Engineer: The surface our minibinder covers on the ribosomal processing cysteine protease Prp takes in a helix, a neighbouring strand and nearby loops.

The target is: MIAITVYQNSKGHKIGFKSKGHAGFADSGYDIICAGVSALVINFINSAEELCHAEYSLDTDEETGMIDYRLDKPATGDVALLMDSMILGLKGIQRDYGNEYIILDFKEV

The starting binder, 63 residues with two helices, is: VPAGESRRARNRRARKRLARRGKRELTGARRYLRRNPVSPRRRRIAEAAIRQLLRQFDAVLRE

The predicted pose of the binder on its target:
């Protein structure tokens, strides 16, 4: 299971996200879901940097599969659109495959 | 101890680690498709998508 928490400020602007879980026990179909999530996440991170010049911190932990991404500034404009696009894709995976494989949650900080 | 590594360099290394993980996940997905065959049309679409994603991950690794 992959658990993704999206963090937002009191104004509703997204400030980052944290993902936990990894494909360590890939059984029938789990690896394809992990690949889809990885593609959406990595495409967002790369696009925000290359197209929008976003400044961020990015930490990972191979043992837990953790990804911790934080923007220096709350997402607005094009960065917000890119992050919302990633979230739209993640919600689609969750809808199609269910909470057994992916959980998406939102937290105000 | 490299005390002076920039955040940009650390971020690039982290992005590369994620790209390597994505490639491993795609390898697992291809193995699953071999064990669970689909129609020739669906297989063509899935293999094309996997190739495109591998190219995107490889581009990250070349940065």
């Amino acid at each position: 299971m992959i658990a993704i928490t999206v963090y937002q400020n009191s104004k509703g602007h997204k400030i980052g996200f944290k993902s936990k879980g990894h494909a360590g026990f890939a059984d029938s179909g789990y690896d394809i879901i992990c690949a889809g999530v990885s593609a959406l996440v990595i495409n967002f991170i790369n696009s925000a940097e290359e197209l929008c010049h976003a400044e961020y911190s990015l930490d990972t932990d191979e043992e837990t599969g953790m990804i911790d991404y934080r923007l220096d500034k709350p997402a607005t404009g094009d960065v917000a659109l890119l992050m919302d696009s990633m979230i739209l894709g993640l919600k689609g995976i969750q809808r199609d495959y269910g909470n057994e494989y992916i959980i998406l949650d939102f937290k105000e900080v | 101890v490299p005390a002076g590594e920039s955040r940009r360099a650390r971020n690039r290394r982290a992005r590369k680690r994620l790209a390597r993980r994505g490639k491993r996940e795609l390898t697992g997905a291809r193995r699953y498709l071999r064990r669970n065959p689909v129609s020739p049309r669906r297989r063509r679409i899935a293999e094309a998508a996997i190739r495109q994603l591998l190219r995107q991950f490889d581009a990250v690794l070349r940065e």

Analyst: Every structure and binding outcome here is a computer prediction, and none is measured.

Engineer: What do the binder substitutions A19S and L53Q do?

Analyst: The variant comes out ahead in the prediction and becomes the working design. On helix 2, Q53 keeps leucine's contact with target A39 and adds a hydrogen bond to target N43, while S19 only grazes the surface. The amide may suit this polar edge, though neither substitution is isolated.

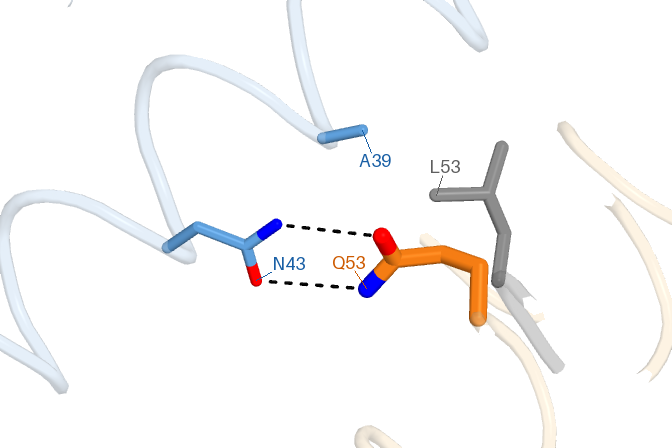
L53Q beside target A39 and N43, with the old side chain gray, the new one orange and target residues blue. Only one of the repeated predictions is pictured each time, with dashes for its possible hydrogen bonds; the text counts only contacts that most of the models share.

Engineer: And A14I with Y32W, on helix 1?

Analyst: That pulls ahead, and both carry forward. Alanine reaches only target L58, whereas I14 also meets target T60, plausibly filling more space along the strand. W32 keeps target I32 but gives up target S28 and G29.

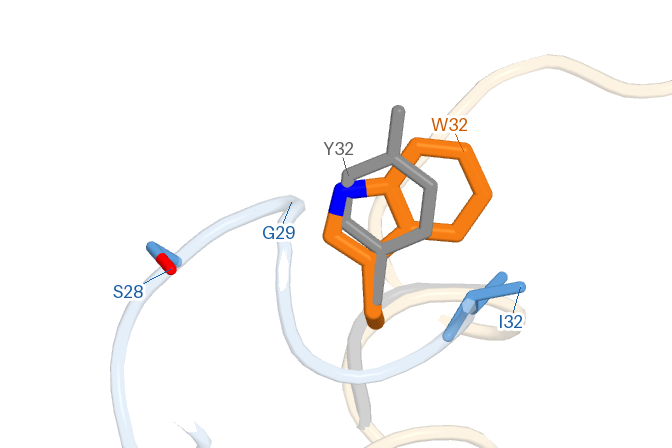
Y32W near target S28, G29 and I32.

Engineer: How about R10E, R17V and F57D?

Analyst: They fall behind. Binder position 10 loses a hydrogen bond to the target's L58 backbone and a salt bridge to its D59. V17 scarcely reaches arginine's partners, target T60 and E62, and D57 only brushes target I42, where phenylalanine rested. Any of these losses could matter.

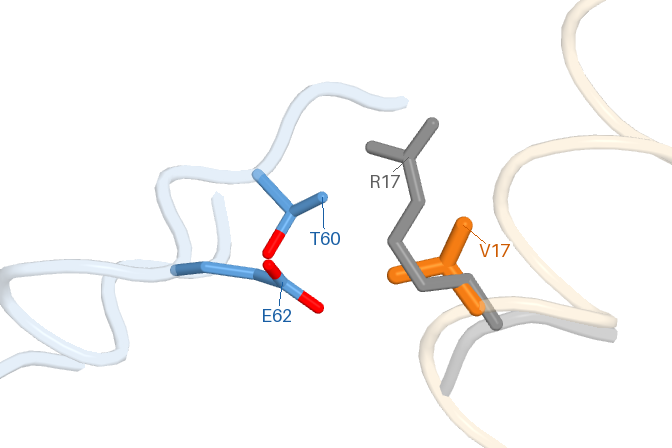
R17V near target T60 and E62.

Engineer: What happens with R7Y and L18E?

Analyst: The prediction puts them far behind. Y7 loses arginine's hold on target Y56, S57 and D72. E18 stays against target I42, T60 and I67 but leaves target L58, and a carboxylate is probably costly in that largely hydrophobic patch.

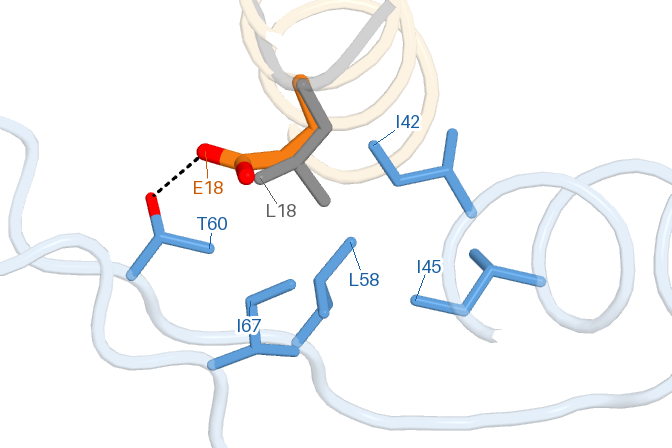
L18E among target I42, I45, L58, T60 and I67.

Engineer: And I14A with R17E?

Analyst: This variant trails the working design. A14 no longer reaches target T60. E17 still hydrogen bonds to that threonine, but replaces a salt bridge to target E62 with a like charge, which likely repels.

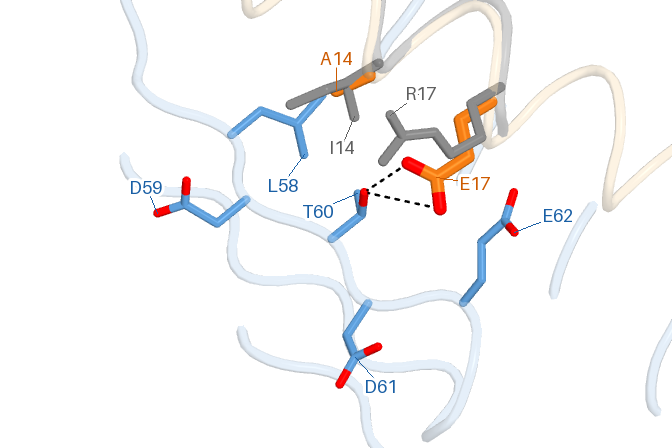
R17E and I14A along target L58, T60 and E62.

Engineer: What about V1M, P2R and E63Q, at the binder's ends?

Analyst: They come out ahead and join the working design. Positions 1 and 2 have no steady target contact before or after. Binder E63 sits close to another acid, target E50, while neutral Q63 hydrogen bonds to it. Relieved repulsion is a plausible explanation, although three substitutions arrive together.

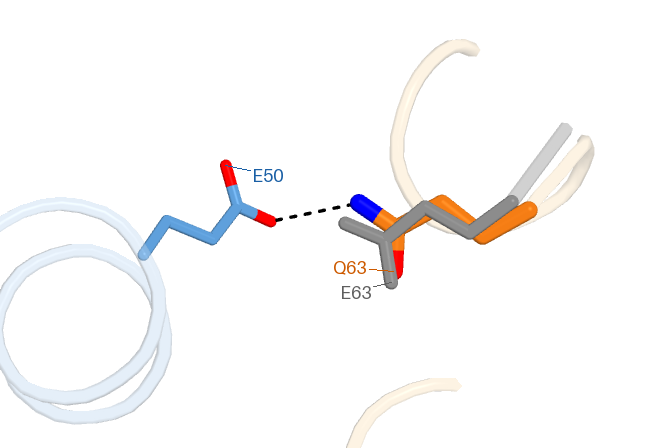
E63Q beside target E50.

Engineer: How do R7K, A29M and W32Y fare?

Analyst: They land behind. K7 keeps the target's Y56 backbone bond and D72 salt bridge, but loses the packing against target Y56 and the bond to target S57, perhaps for want of arginine's broad, flat tip. M29 adds target A35, and Y32 trades target S28 and G29 for F25, so the cause is uncertain.

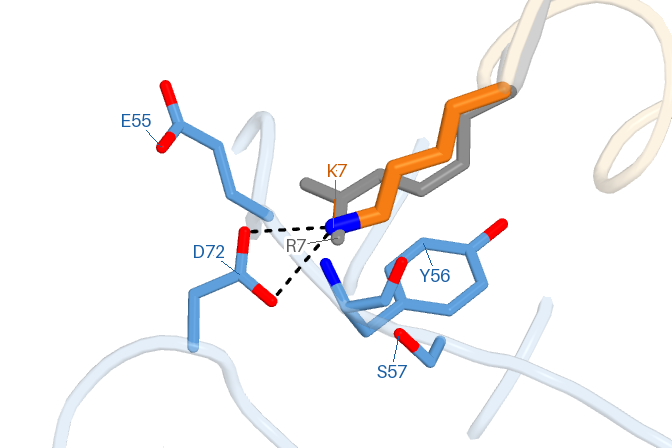
R7K near target Y56, S57 and D72.

Engineer: And R30L with E47R?

Analyst: The prediction is about level, so the working design stays. Neither position steadily touches the target with either side chain, which may explain the indifference.

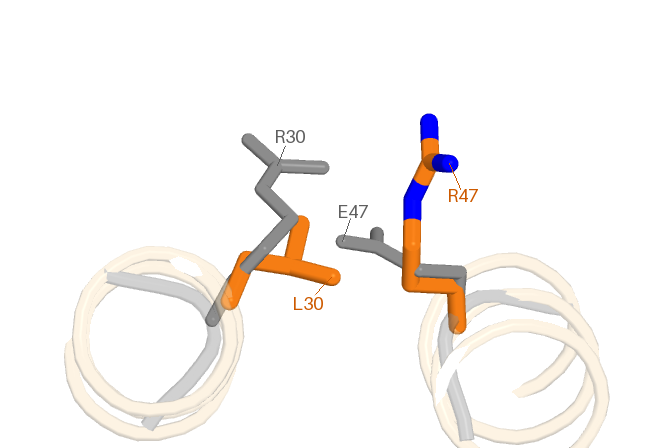
R30L and E47R, with no target residue close enough to draw.

Engineer: What of R7M, R10N and R15N?

Analyst: That variant drops far behind. The arginines' salt bridges to target D72, D59 and E50 all disappear. N15 hydrogen bonds to target N46, E49 and Y56, but neutral groups seem a poor exchange for long cationic side chains on this acidic surface.

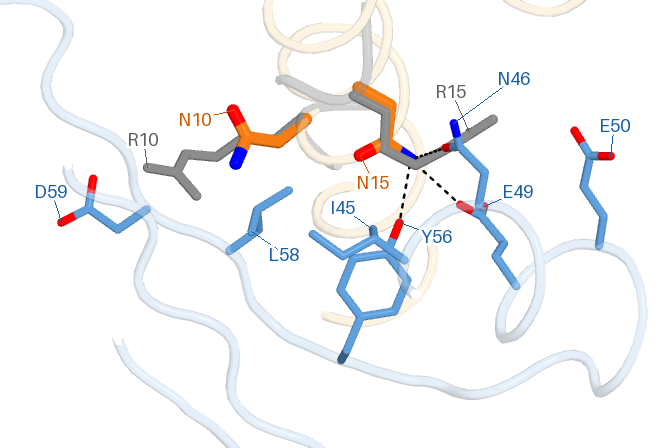
R15N and R10N with target N46, E49, E50, Y56, L58 and D59.

Engineer: What do R12L and R35D give?

Analyst: They move ahead, and both are kept. Position 12 makes no steady contact either way. Unlike the arginine, D35 rests against target Y30 and hydrogen bonds to it. Binder R31 and W32 also gain that tyrosine, and W32 adds target F25, suggesting a better seated loop.

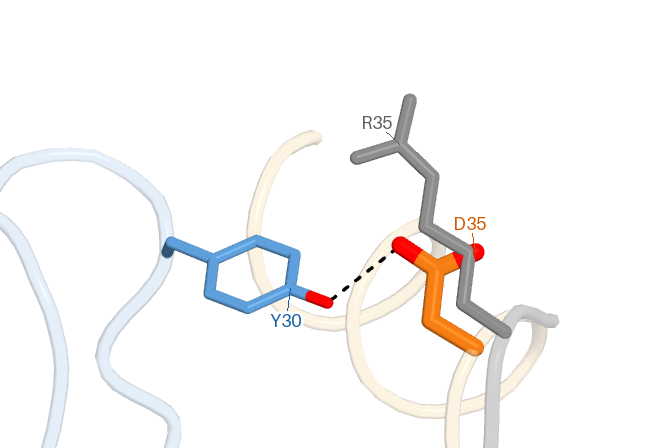
R35D beside target Y30.

Engineer: And R10H with R15P?

Analyst: Far behind is where they finish. H10 keeps the bond to the target's L58 backbone but loses its D59 salt bridge. P15 touches target L58 in place of target I45, N46, E49 and E50. Proline, lacking a backbone amide hydrogen, may also disturb helix 1.

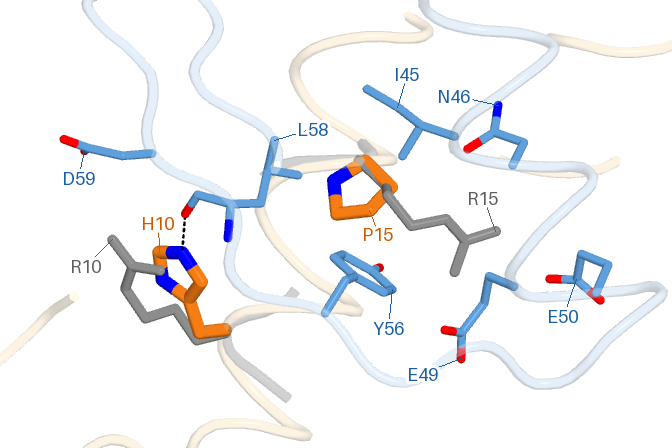
R15P and R10H with target I45, N46, E49, E50, L58 and D59.

Engineer: How about W32Y and D35R?

Analyst: Those reversions come out behind. Y32 retains target I32 but loses target F25 and Y30, and R35 lets go of that same tyrosine. The loop appears to prefer tryptophan and aspartate, though their shares are unresolved.

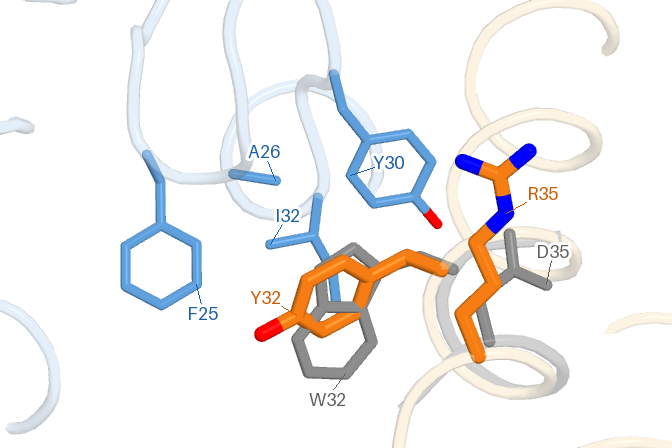
W32Y and D35R near target F25, Y30 and I32.

Engineer: What happens with E25M, Q56Y and F57L?

Analyst: The variant lags far behind. M25 lies against target C34 and A35 but lacks glutamate's hydrogen bond to target S38. L57 only skims target I42, and contacts with target Y30 thin out. Y56 gains target N46, apparently too little to compensate.

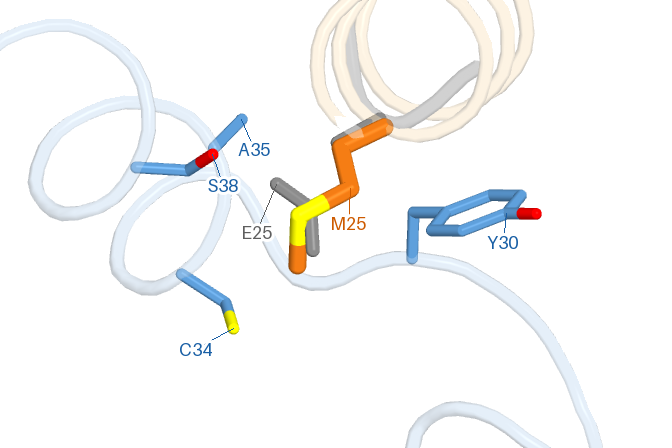
E25M near target C34, A35 and S38.

Engineer: And I14A with F57V?

Analyst: They slip behind. Both side chains shrink: A14 loses target T60, and V57 loses target I42. Reduced packing is the likely cost.

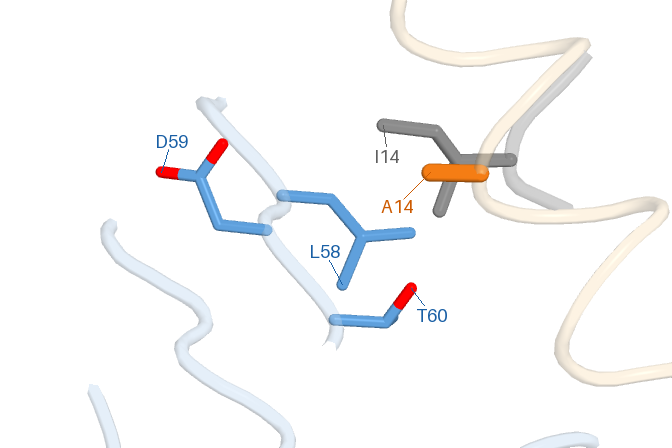
I14A beside target L58, D59 and T60.

Engineer: What about R15N and R21N?

Analyst: This pair comes out far behind. N15 again forms hydrogen bonds but loses the target's I45 contact and E50 salt bridge. N21 gives up arginine's bond to the backbone of target G65, presumably because it is too short.

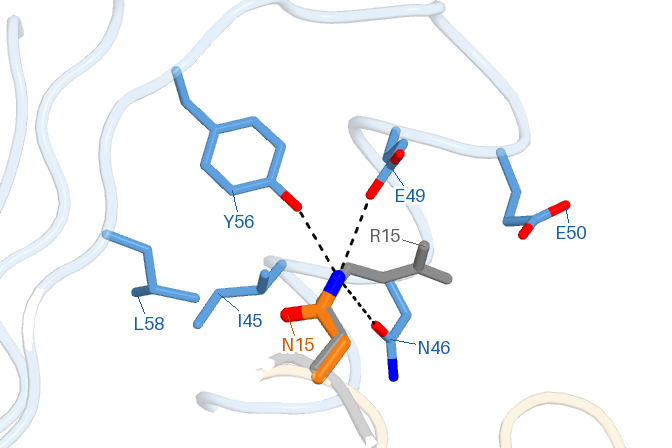
R15N among target I45, N46, E49, E50 and Y56.

Engineer: How do I14Y and A29F compare?

Analyst: The prediction places them behind. Y14 still meets target L58 and T60, and F29 still meets target I32, so their own contacts don't explain it. Binder R17 loses its salt bridge to target E62, possibly as the interface accommodates the rings.

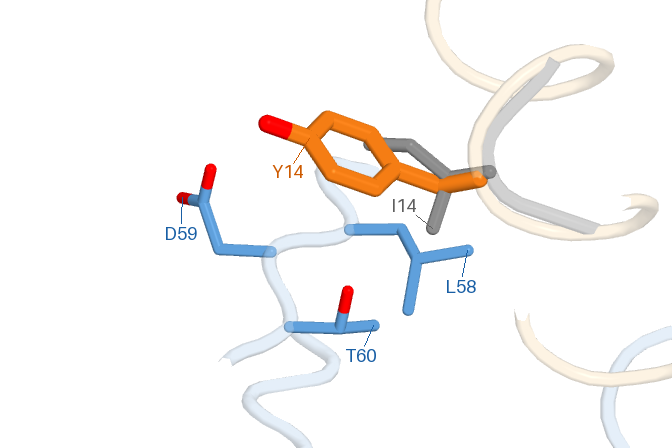
I14Y beside target L58, D59 and T60.

Engineer: And I14T, E25V and W32I?

Analyst: Together they fall far behind. T14 keeps the same partners, but V25 cannot hydrogen bond to target S38. Isoleucine at binder position 32 loses target F25 and Y30, and binder R31 and D35 leave that tyrosine too. Both the missing bond and the disrupted loop contacts may contribute.

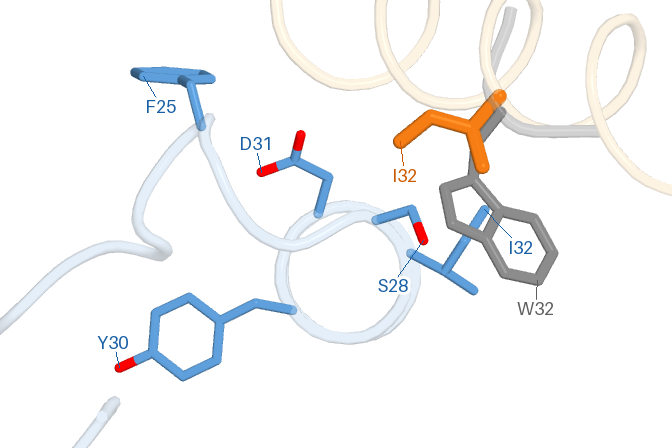
W32I near target F25, S28, Y30, D31 and I32.

Engineer: What do R15K and L18V do?

Analyst: They end up far behind, and the binder shifts on the target. K15 forms a salt bridge with target E49 instead of E50. V18 keeps target I42 and I67 but loses target L58 and T60. Charge and hydrophobicity are preserved, so reach and shape probably matter too.

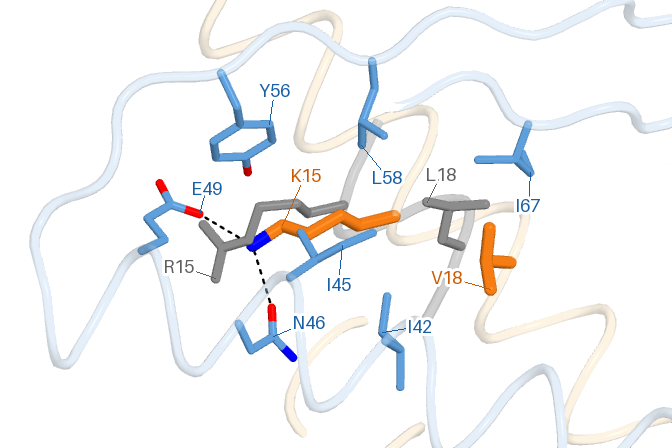
R15K and L18V among target I42, I45, N46, E49, L58 and I67.

Engineer: Which design is best overall?

Analyst: The working design carrying V1M, P2R, R12L, A14I, A19S, Y32W, R35D, L53Q and E63Q. It comes out far ahead of the start in the prediction, with a confidently modelled interface.

Its sequence is: MRAGESRRARNLRIRKRLSRRGKRELTGARRWLRDNPVSPRRRRIAEAAIRQQLRQFDAVLRQ

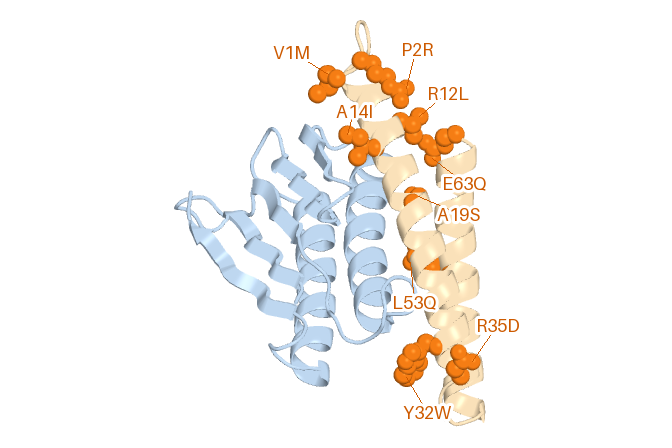
The final complex, with the target pale blue, the binder pale orange and side chains that differ from the start as orange spheres.

Engineer: So what does this target want from a binder?

Analyst: Substitutions come in groups, so preferences at single positions are inferences. The predictions favor a first helix with arginines at 7, 10, 15 and 17, facing target D72, D59, E50 and E62, and another at 21 reaching the target's G65 backbone. Among these they favor aliphatic binder I14 and L18, with binder F57 covering target I42 from helix 2.

Further along, they favor binder E25 hydrogen bonding to target S38, and binder W32 and D35 around target Y30. At the edges, neutral polar binder S19, Q53 and Q63 fit well.

They argue against shortening or neutralizing the interface arginines, placing acids beside the target's acids or in its hydrophobic patch, and putting proline in helix 1. Variants that shrink binder positions 14, 18, 32 or 57, make 25 nonpolar, or put rings at both 14 and 29 also come out behind.